# Substitutions in an antibody Fv against a bacterial GST N-terminal domain-containing protein

The target was a bacterial GST N-terminal domain-containing protein.

Target sequence: MDLKLYYKETCPFCKKVLRFIEKKGIKDVELVDIKADEANEKYLIEKGGMDQVPCLFIDEKPMYESMDIIKFLDEKFQ

Starting Fv, numbered sequentially along each chain: VH: QVQLVQSGAEVKKPGASVKVSCKASGYTFTHYAMHWVRQAPGQGLEWMGYIGPRIGITKYNEKFRGKATMTSDTSASTAYMELSSLRSDDTAVYYCARSDSENTIFYYWGQGTTVTVSS VL: DIVMTQSPSTLSASVGDRVTITCKASQDIGTLLAWYQQKPGKAPKLLISDASTLQSGVPSRFSGSGSGTEFTLTISSLQPDDFATYFCQQDYSFSTTFGQGTKLEIK

Structure prediction before any mutation:
Amino acid sequence: MDLKLYYKETCPFCKKVLRFIEKKGIKDVELVDIKADEANEKYLIEKGGMDQVPCLFIDEKPMYESMDIIKFLDEKFQ
Amino acid sequence: QVQLVQSGAEVKKPGASVKVSCKASGYTFTHYAMHWVRQAPGQGLEWMGYIGPRIGITKYNEKFRGKATMTSDTSASTAYMELSSLRSDDTAVYYCARSDSENTIFYYWGQGTTVTVSS
Amino acid sequence: DIVMTQSPSTLSASVGDRVTITCKASQDIGTLLAWYQQKPGKAPKLLISDASTLQSGVPSRFSGSGSGTEFTLTISSLQPDDFATYFCQQDYSFSTTFGQGTKLEIK
């Protein structure tokens, strides 16, 4: 299972997900900063369908909304 | 400069449907979600949901699930919100609104569309 | 849902007055709160984001403060253009909610 979290450092919703990942010690999520490389933002728009963060790609399928993402990760990495 | 221009006022009878449009200009339409916000007469604001126009991702406030249907036409840079099975308590002003990529704060608003449902 | 409660519901004031409107959240929302101004027949206008960040073009007599569950909007010296209805909004959850509004009327 390939997990990539697209985020911005300034985004409050992103910070909620990132704090959850840190608190739970989850290591198997790749963190992708959409401001570090314009290709990341382009991928987010093309495959995620909008320029909105946070977005978790689960085997390249987008999941939006920080609380849904946290619920998924909590269930996956219990 | 971002502009959101909505369709005109509608007067409908109970049981009918109505489709409100919101034409966007001044930004890349497919990059941002379009939100809809309702305001009943003399009342506050209620968020109804959004559509992400590029691939049609929608999120609805549960209060409006089954009542509202949000769609878009990317070739026309236009979002739509359809209300079905209208009742008198659906009488309200309906706004389209756009946030940025990281919050649900509405920087840009359409002028509003008044929908009146009366027998 | 996060309930946003504004007080007062209606406020009568005169030009030159200092006005304070309060918004209370049903849970801790950090600073993720916005304020809007709405005049009759018009769409809301964003005044303040992130509890205290004044939007471009908004007069400096407007200010916001607070964090957690309690927030205020202050107009330091009321002008004729400021008579309107004011709404707070929480931006903490995707299911965003607004306060019921505070109508600011001329005394």

The structures and binding effects described here, however plausible, were computed rather than measured.

## Round 1: VH S101H

VH S101H, in CDR-H3, ranked lower than the starting design, which remained the baseline. The serine had hydrogen-bonded to target K8 and rested against D51, while its backbone paired with that of V53. The histidine could not be placed reliably, but a ring may be too bulky where the two backbones come so close.

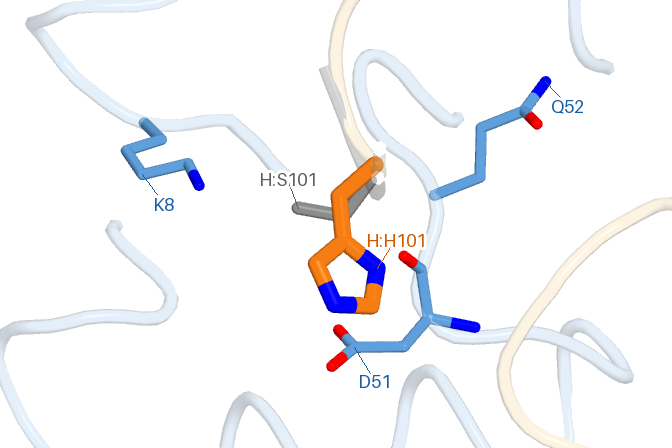
VH S101H beside target K8, D51 and Q52, with the old side chain in gray, the new one in orange and target residues in blue. Each close-up shows one of several predicted models, with close polar atoms joined by dashes; the text goes by what most predictions agree on, which may be fewer bonds.

## Round 2: VH K59R

The CDR-H2 substitution VH K59R left the ranking about the same and was not kept. Arginine did what lysine had done, lying against target E65 and forming a salt bridge with D68. Either positive side chain seemed to suit this acidic patch.

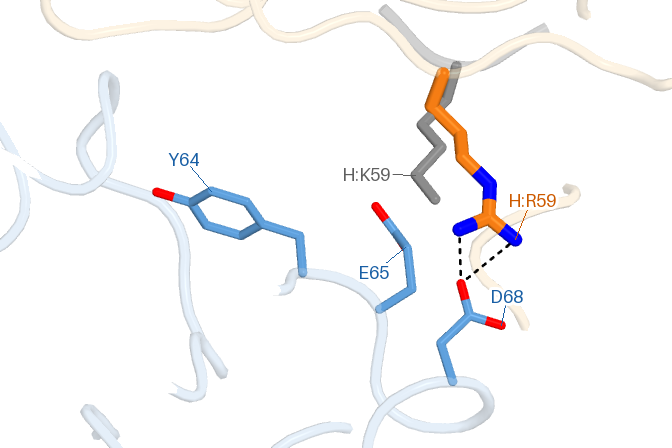
VH K59R with target Y64, E65 and D68.

## Round 3: VH R54T, I57M and S101F

Together, VH R54T, I57M and S101F underperformed in silico. In the baseline, VH R54 had touched target I45, E46 and G49, and its CDR-H2 neighbour I57 had met target Y64. None of the replacements was modelled with confidence. Phenylalanine could not supply the serine's hydrogen bond to target K8, but the loss could not be assigned to one substitution.

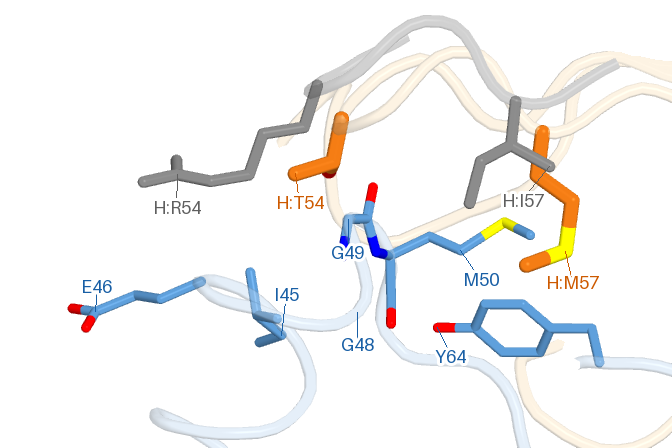
VH R54T and I57M, superimposed on the baseline pose, with target I45, E46, G48, G49, M50 and Y64.

## Round 4: VH G52E

With VH G52E in CDR-H2, the Fv was predicted to bind worse. The glycine had only grazed target M50, and the glutamate's position was uncertain. There may have been little room for a long, charged side chain, or the loop may have needed glycine's flexibility.

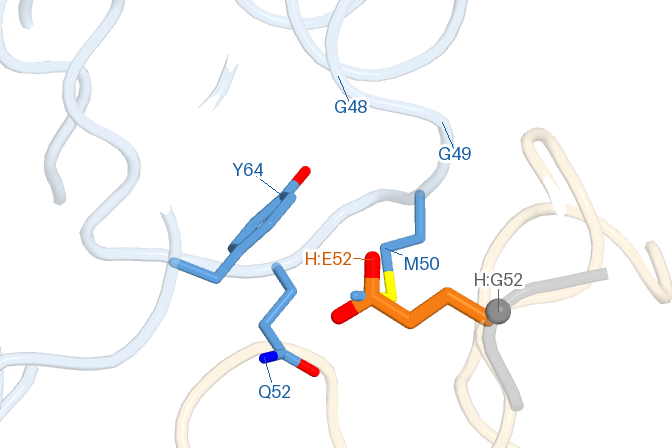
VH G52E, overlaid on the baseline pose, with target G48, G49, M50, Q52 and Y64.

## Round 5: VL F94W

VL F94W, in CDR-L3, was a predicted loss. The phenylalanine had leaned on target E65, whereas tryptophan had no dependable placement. A larger ring perhaps fitted poorly beside that glutamate.

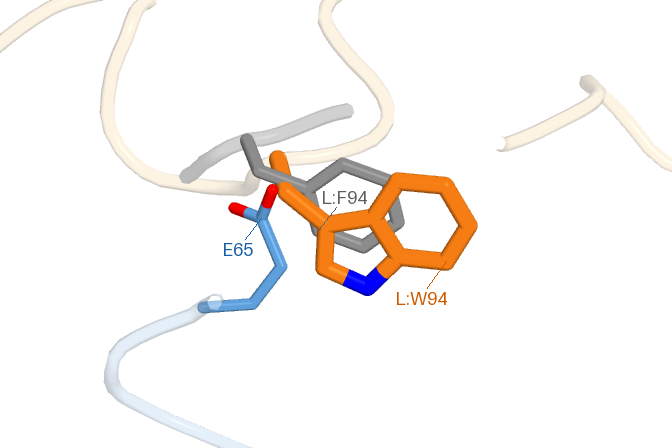
VL F94W next to target E65.

## Round 6: VH I55Q

In CDR-H2, VH I55Q was expected to hurt binding. The isoleucine had covered target G49, and where the glutamine would sit was unclear. A glycine leaves its backbone accessible, and that surface probably suited a hydrophobic side chain better than a flexible amide.

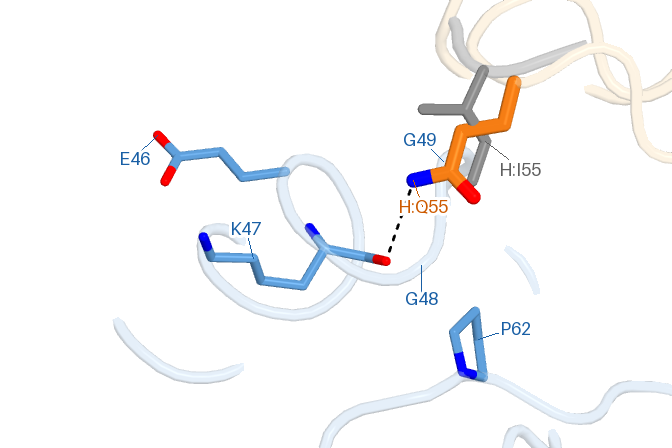
VH I55Q with target E46, K47, G48, G49 and P62.

## Round 7: VH R54Q

VH R54Q ranked lower, so the starting design was still the baseline. The arginine had stretched across target I45, E46 and G49, at the end of a helix. No trustworthy pose emerged for glutamine, though shorter reach and the loss of positive charge near target E46 were both plausible costs.

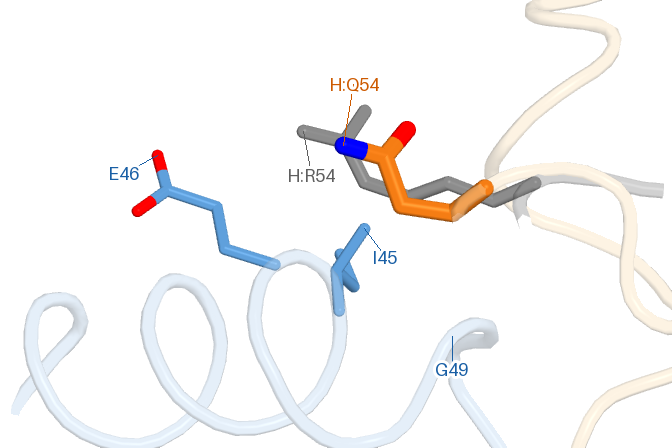
VH R54Q beside target I45, E46 and G49.

## Round 8: VH T104R

VH T104R, in CDR-H3, brought a large predicted gain and became the baseline. The threonine had made no lasting contact with the target, but arginine reached target E65 and formed a salt bridge. VH Y50 also gained a hydrogen bond to target Q52. The benefit probably came from a side chain long enough to bring a complementary charge to the acid.

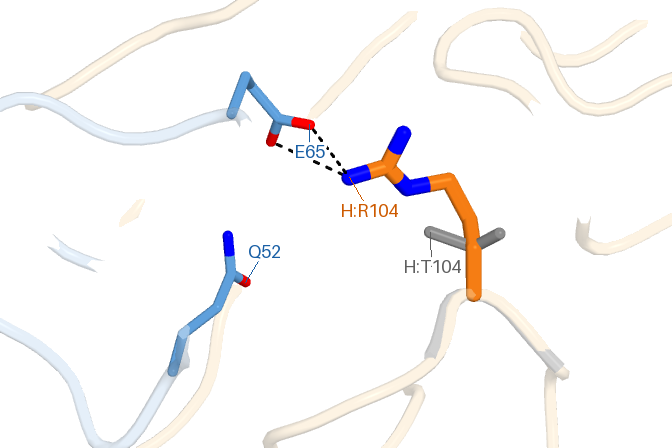
VH T104R with target Q52 and E65.

## Round 9: VH T30Y, I57G and E102V

The combination of VH T30Y, I57G and E102V ranked far lower than the new baseline. VH T30, in CDR-H1, had only brushed target G49 and M50. VH I57 had contacted target Y64, while VH E102, in CDR-H3, had hydrogen-bonded to target T10 and lain against C11.

The new contacts could not be established. Glycine removed a packing side chain and valine removed a hydrogen-bonding one, so either might have mattered, and a cost from the tyrosine could not be excluded.

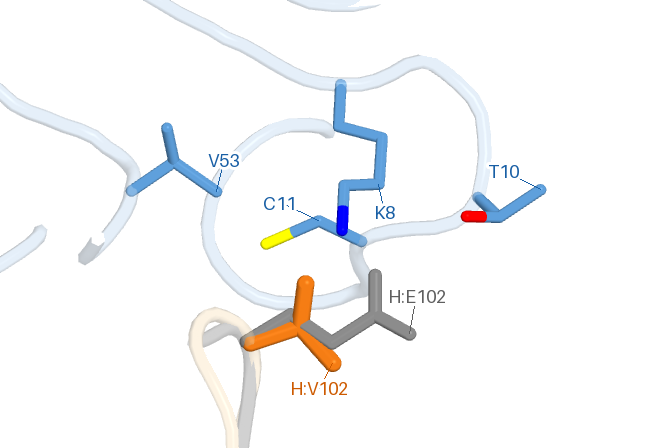
VH E102V with target K8, T10, C11 and V53.

## Round 10: VL F94E

With VL F94E, the Fv was predicted to bind far better, and the substitution joined VH R104 in the baseline. Where phenylalanine had met only target E65, glutamate fitted against F13, E65 and S66, hydrogen-bonding to both the backbone and side chain of S66. Elsewhere, VH I55 picked up target G48, and VH R104 picked up target F13.

This put a negative charge close to target E65, which would normally be unfavorable. The new hydrogen bonds presumably outweighed the repulsion, perhaps helped by the positive charge of VH R104. That arginine had been absent when tryptophan was tried here, and glutamate was never tested without it.

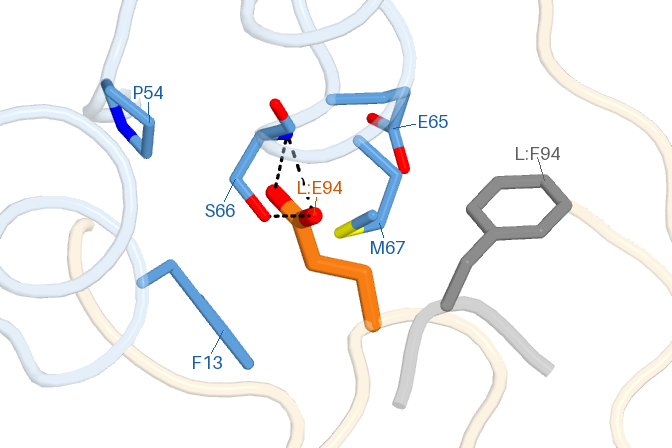
VL F94E among target F13, P54, E65, S66 and M67.

## Round 11: VH Y50H

VH Y50H, in CDR-H2, underperformed in silico by a wide margin. The tyrosine had packed against target M50 and E65 and hydrogen-bonded to Q52 and E65. Histidine made only glancing contact with these residues, apparently being too short to stand in for both ring and hydroxyl.

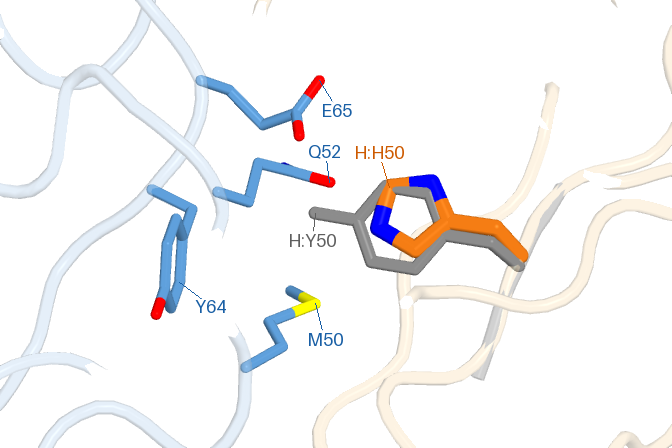
VH Y50H with target M50, Q52, Y64 and E65.

## Round 12: VH T30W, VH N103M and VL S93V

VH T30W, VH N103M and VL S93V together ranked about level with the baseline and were not carried forward. All three positions stayed peripheral. VH W30 skimmed target I45 as well as G49 and M50. Like the residues they replaced, VH M103 in CDR-H3 hardly reached target F13, and VL V93 in CDR-L3 only brushed target F13 and K16. VH E102 gained a hydrogen bond to the backbone of target C11, with no evident net benefit.

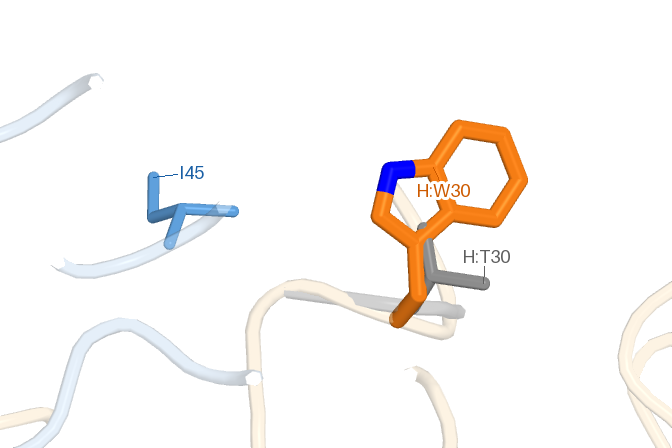
VH T30W near target I45.

## Round 13: VH R54K, VH I55L and VL D91Y

A variant carrying VH R54K, VH I55L and VL D91Y outperformed the baseline in silico, and all three were kept. VH K54 gave up the arginine's contact with target I45, retained E46 and G49, and added a salt bridge to E46. VH L55 covered target G48 and G49 as isoleucine had, and VL position 91, in CDR-L3, scarcely touched target F13 before or after. New contacts also appeared between VH I57 and target M50, and between VH N103 and target P12.

The salt bridge was an attractive explanation, consistent with the predicted loss for neutral glutamine at VH position 54, but none of the three substitutions was tested alone.

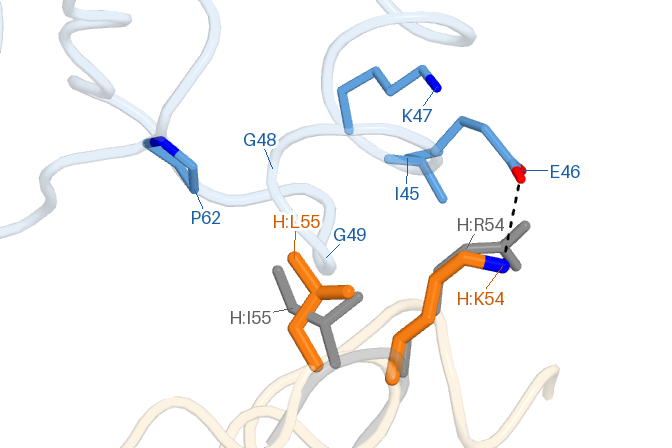
VH I55L and R54K with target I45, E46, K47, G48, G49 and P62.

## Round 14: VH E102Y, VH R104S and VL E94S

Combining VH E102Y, VH R104S and VL E94S produced a large predicted loss. VH Y102 lay against target K8, C11 and P12, but lacked the glutamate's hydrogen bond to T10 and the salt bridge it had by then formed with K8. VH S104 no longer held target F13 or E65. VL S94 hydrogen-bonded to target E65 but lost the packing and the bonds to S66. VH N103 also came away from target P12.

Removing so many polar interactions probably explained the drop, although the share of each remained unknown.

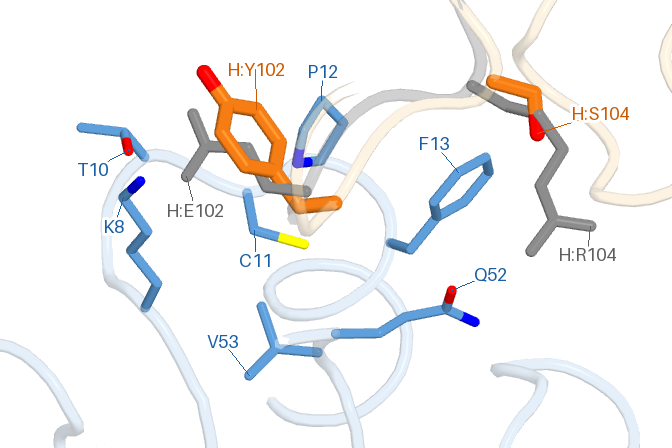
VH E102Y and R104S with target K8, T10, C11, P12, F13, Q52 and V53.

## Round 15: VH Y50H

VH Y50H, now made on the round 13 baseline, ranked lower. This time histidine kept a hydrogen bond to target E65, but it lost the tyrosine's packing and the bond to Q52. Packing also lapsed between VH K54 and target E46, VH I57 and target M50, and VH E102 and target K8. In both backgrounds, tyrosine seemed to span a surface that histidine could not.

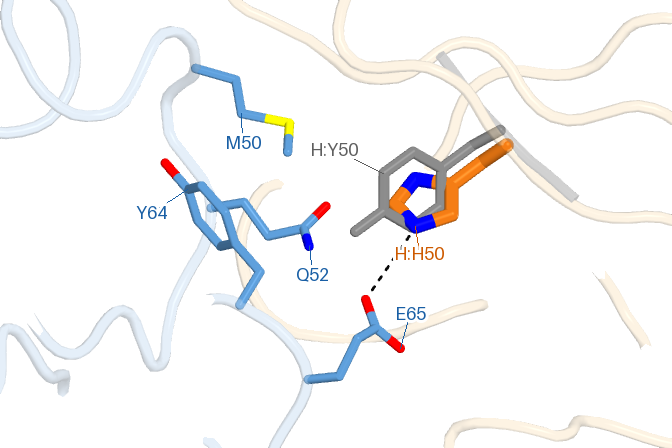
VH Y50H beside target M50, Q52, Y64 and E65.

## Round 16: VH T30F

VH T30F made no appreciable difference to predicted binding and was not kept. The phenylalanine settled against target I45, whereas threonine had merely grazed G49 and M50, but VH I57 lost its contact with target M50. These changes may have cancelled, or this edge of the interface may simply have contributed little, as round 12 also suggested.

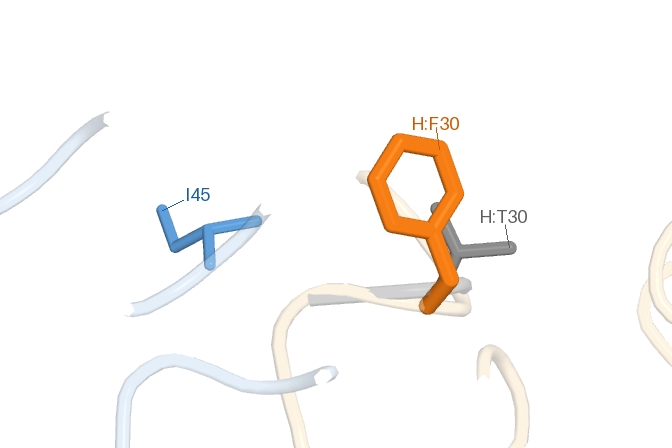
VH T30F next to target I45.

## The final design

The best design was the round 13 variant, which ranked far higher than the start and had a confidently predicted interface. It carried VH R54K, I55L and T104R, with VL D91Y and F94E.

Final sequence: VH: QVQLVQSGAEVKKPGASVKVSCKASGYTFTHYAMHWVRQAPGQGLEWMGYIGPKLGITKYNEKFRGKATMTSDTSASTAYMELSSLRSDDTAVYYCARSDSENRIFYYWGQGTTVTVSS VL: DIVMTQSPSTLSASVGDRVTITCKASQDIGTLLAWYQQKPGKAPKLLISDASTLQSGVPSRFSGSGSGTEFTLTISSLQPDDFATYFCQQYYSESTTFGQGTKLEIK

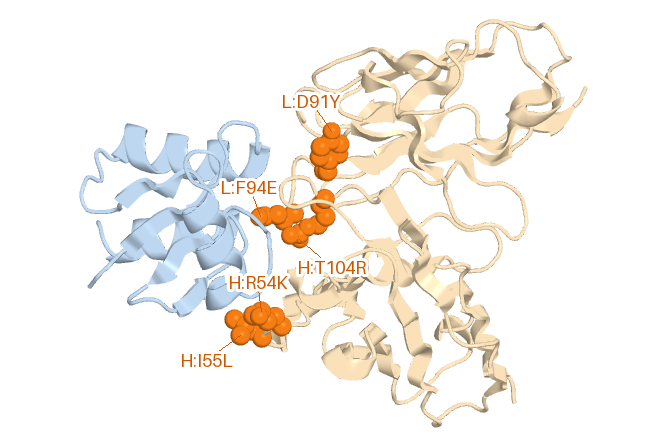
The final complex, with the target in pale blue, the Fv in pale orange and side chains that differ from the start as orange spheres.

## What this target wants from a binder

The predictions most clearly favored polar partners around target E65 and S66: a long, positive side chain at VH 104 to pair with E65, a glutamate at VL 94 to accept hydrogen bonds from S66, and a tyrosine at VH 50 to span M50, Q52 and E65.

Along target E46 to G49, they favored a positive residue at VH 54 and an aliphatic one at VH 55. Near target K8 and T10, they favored a small serine at VH 101 and a glutamate at VH 102. The case for that glutamate, like that for VH I57 against target M50 and Y64, rested on contacts and combined substitutions. Lysine and arginine served about equally at VH 59.

The predictions argued against bulky rings at VH 101, glutamate in place of VH G52, glutamine at VH 54 or 55, histidine at VH 50 and tryptophan at VL 94. Aromatic bulk at the rim, at VH 30, offered no predicted advantage.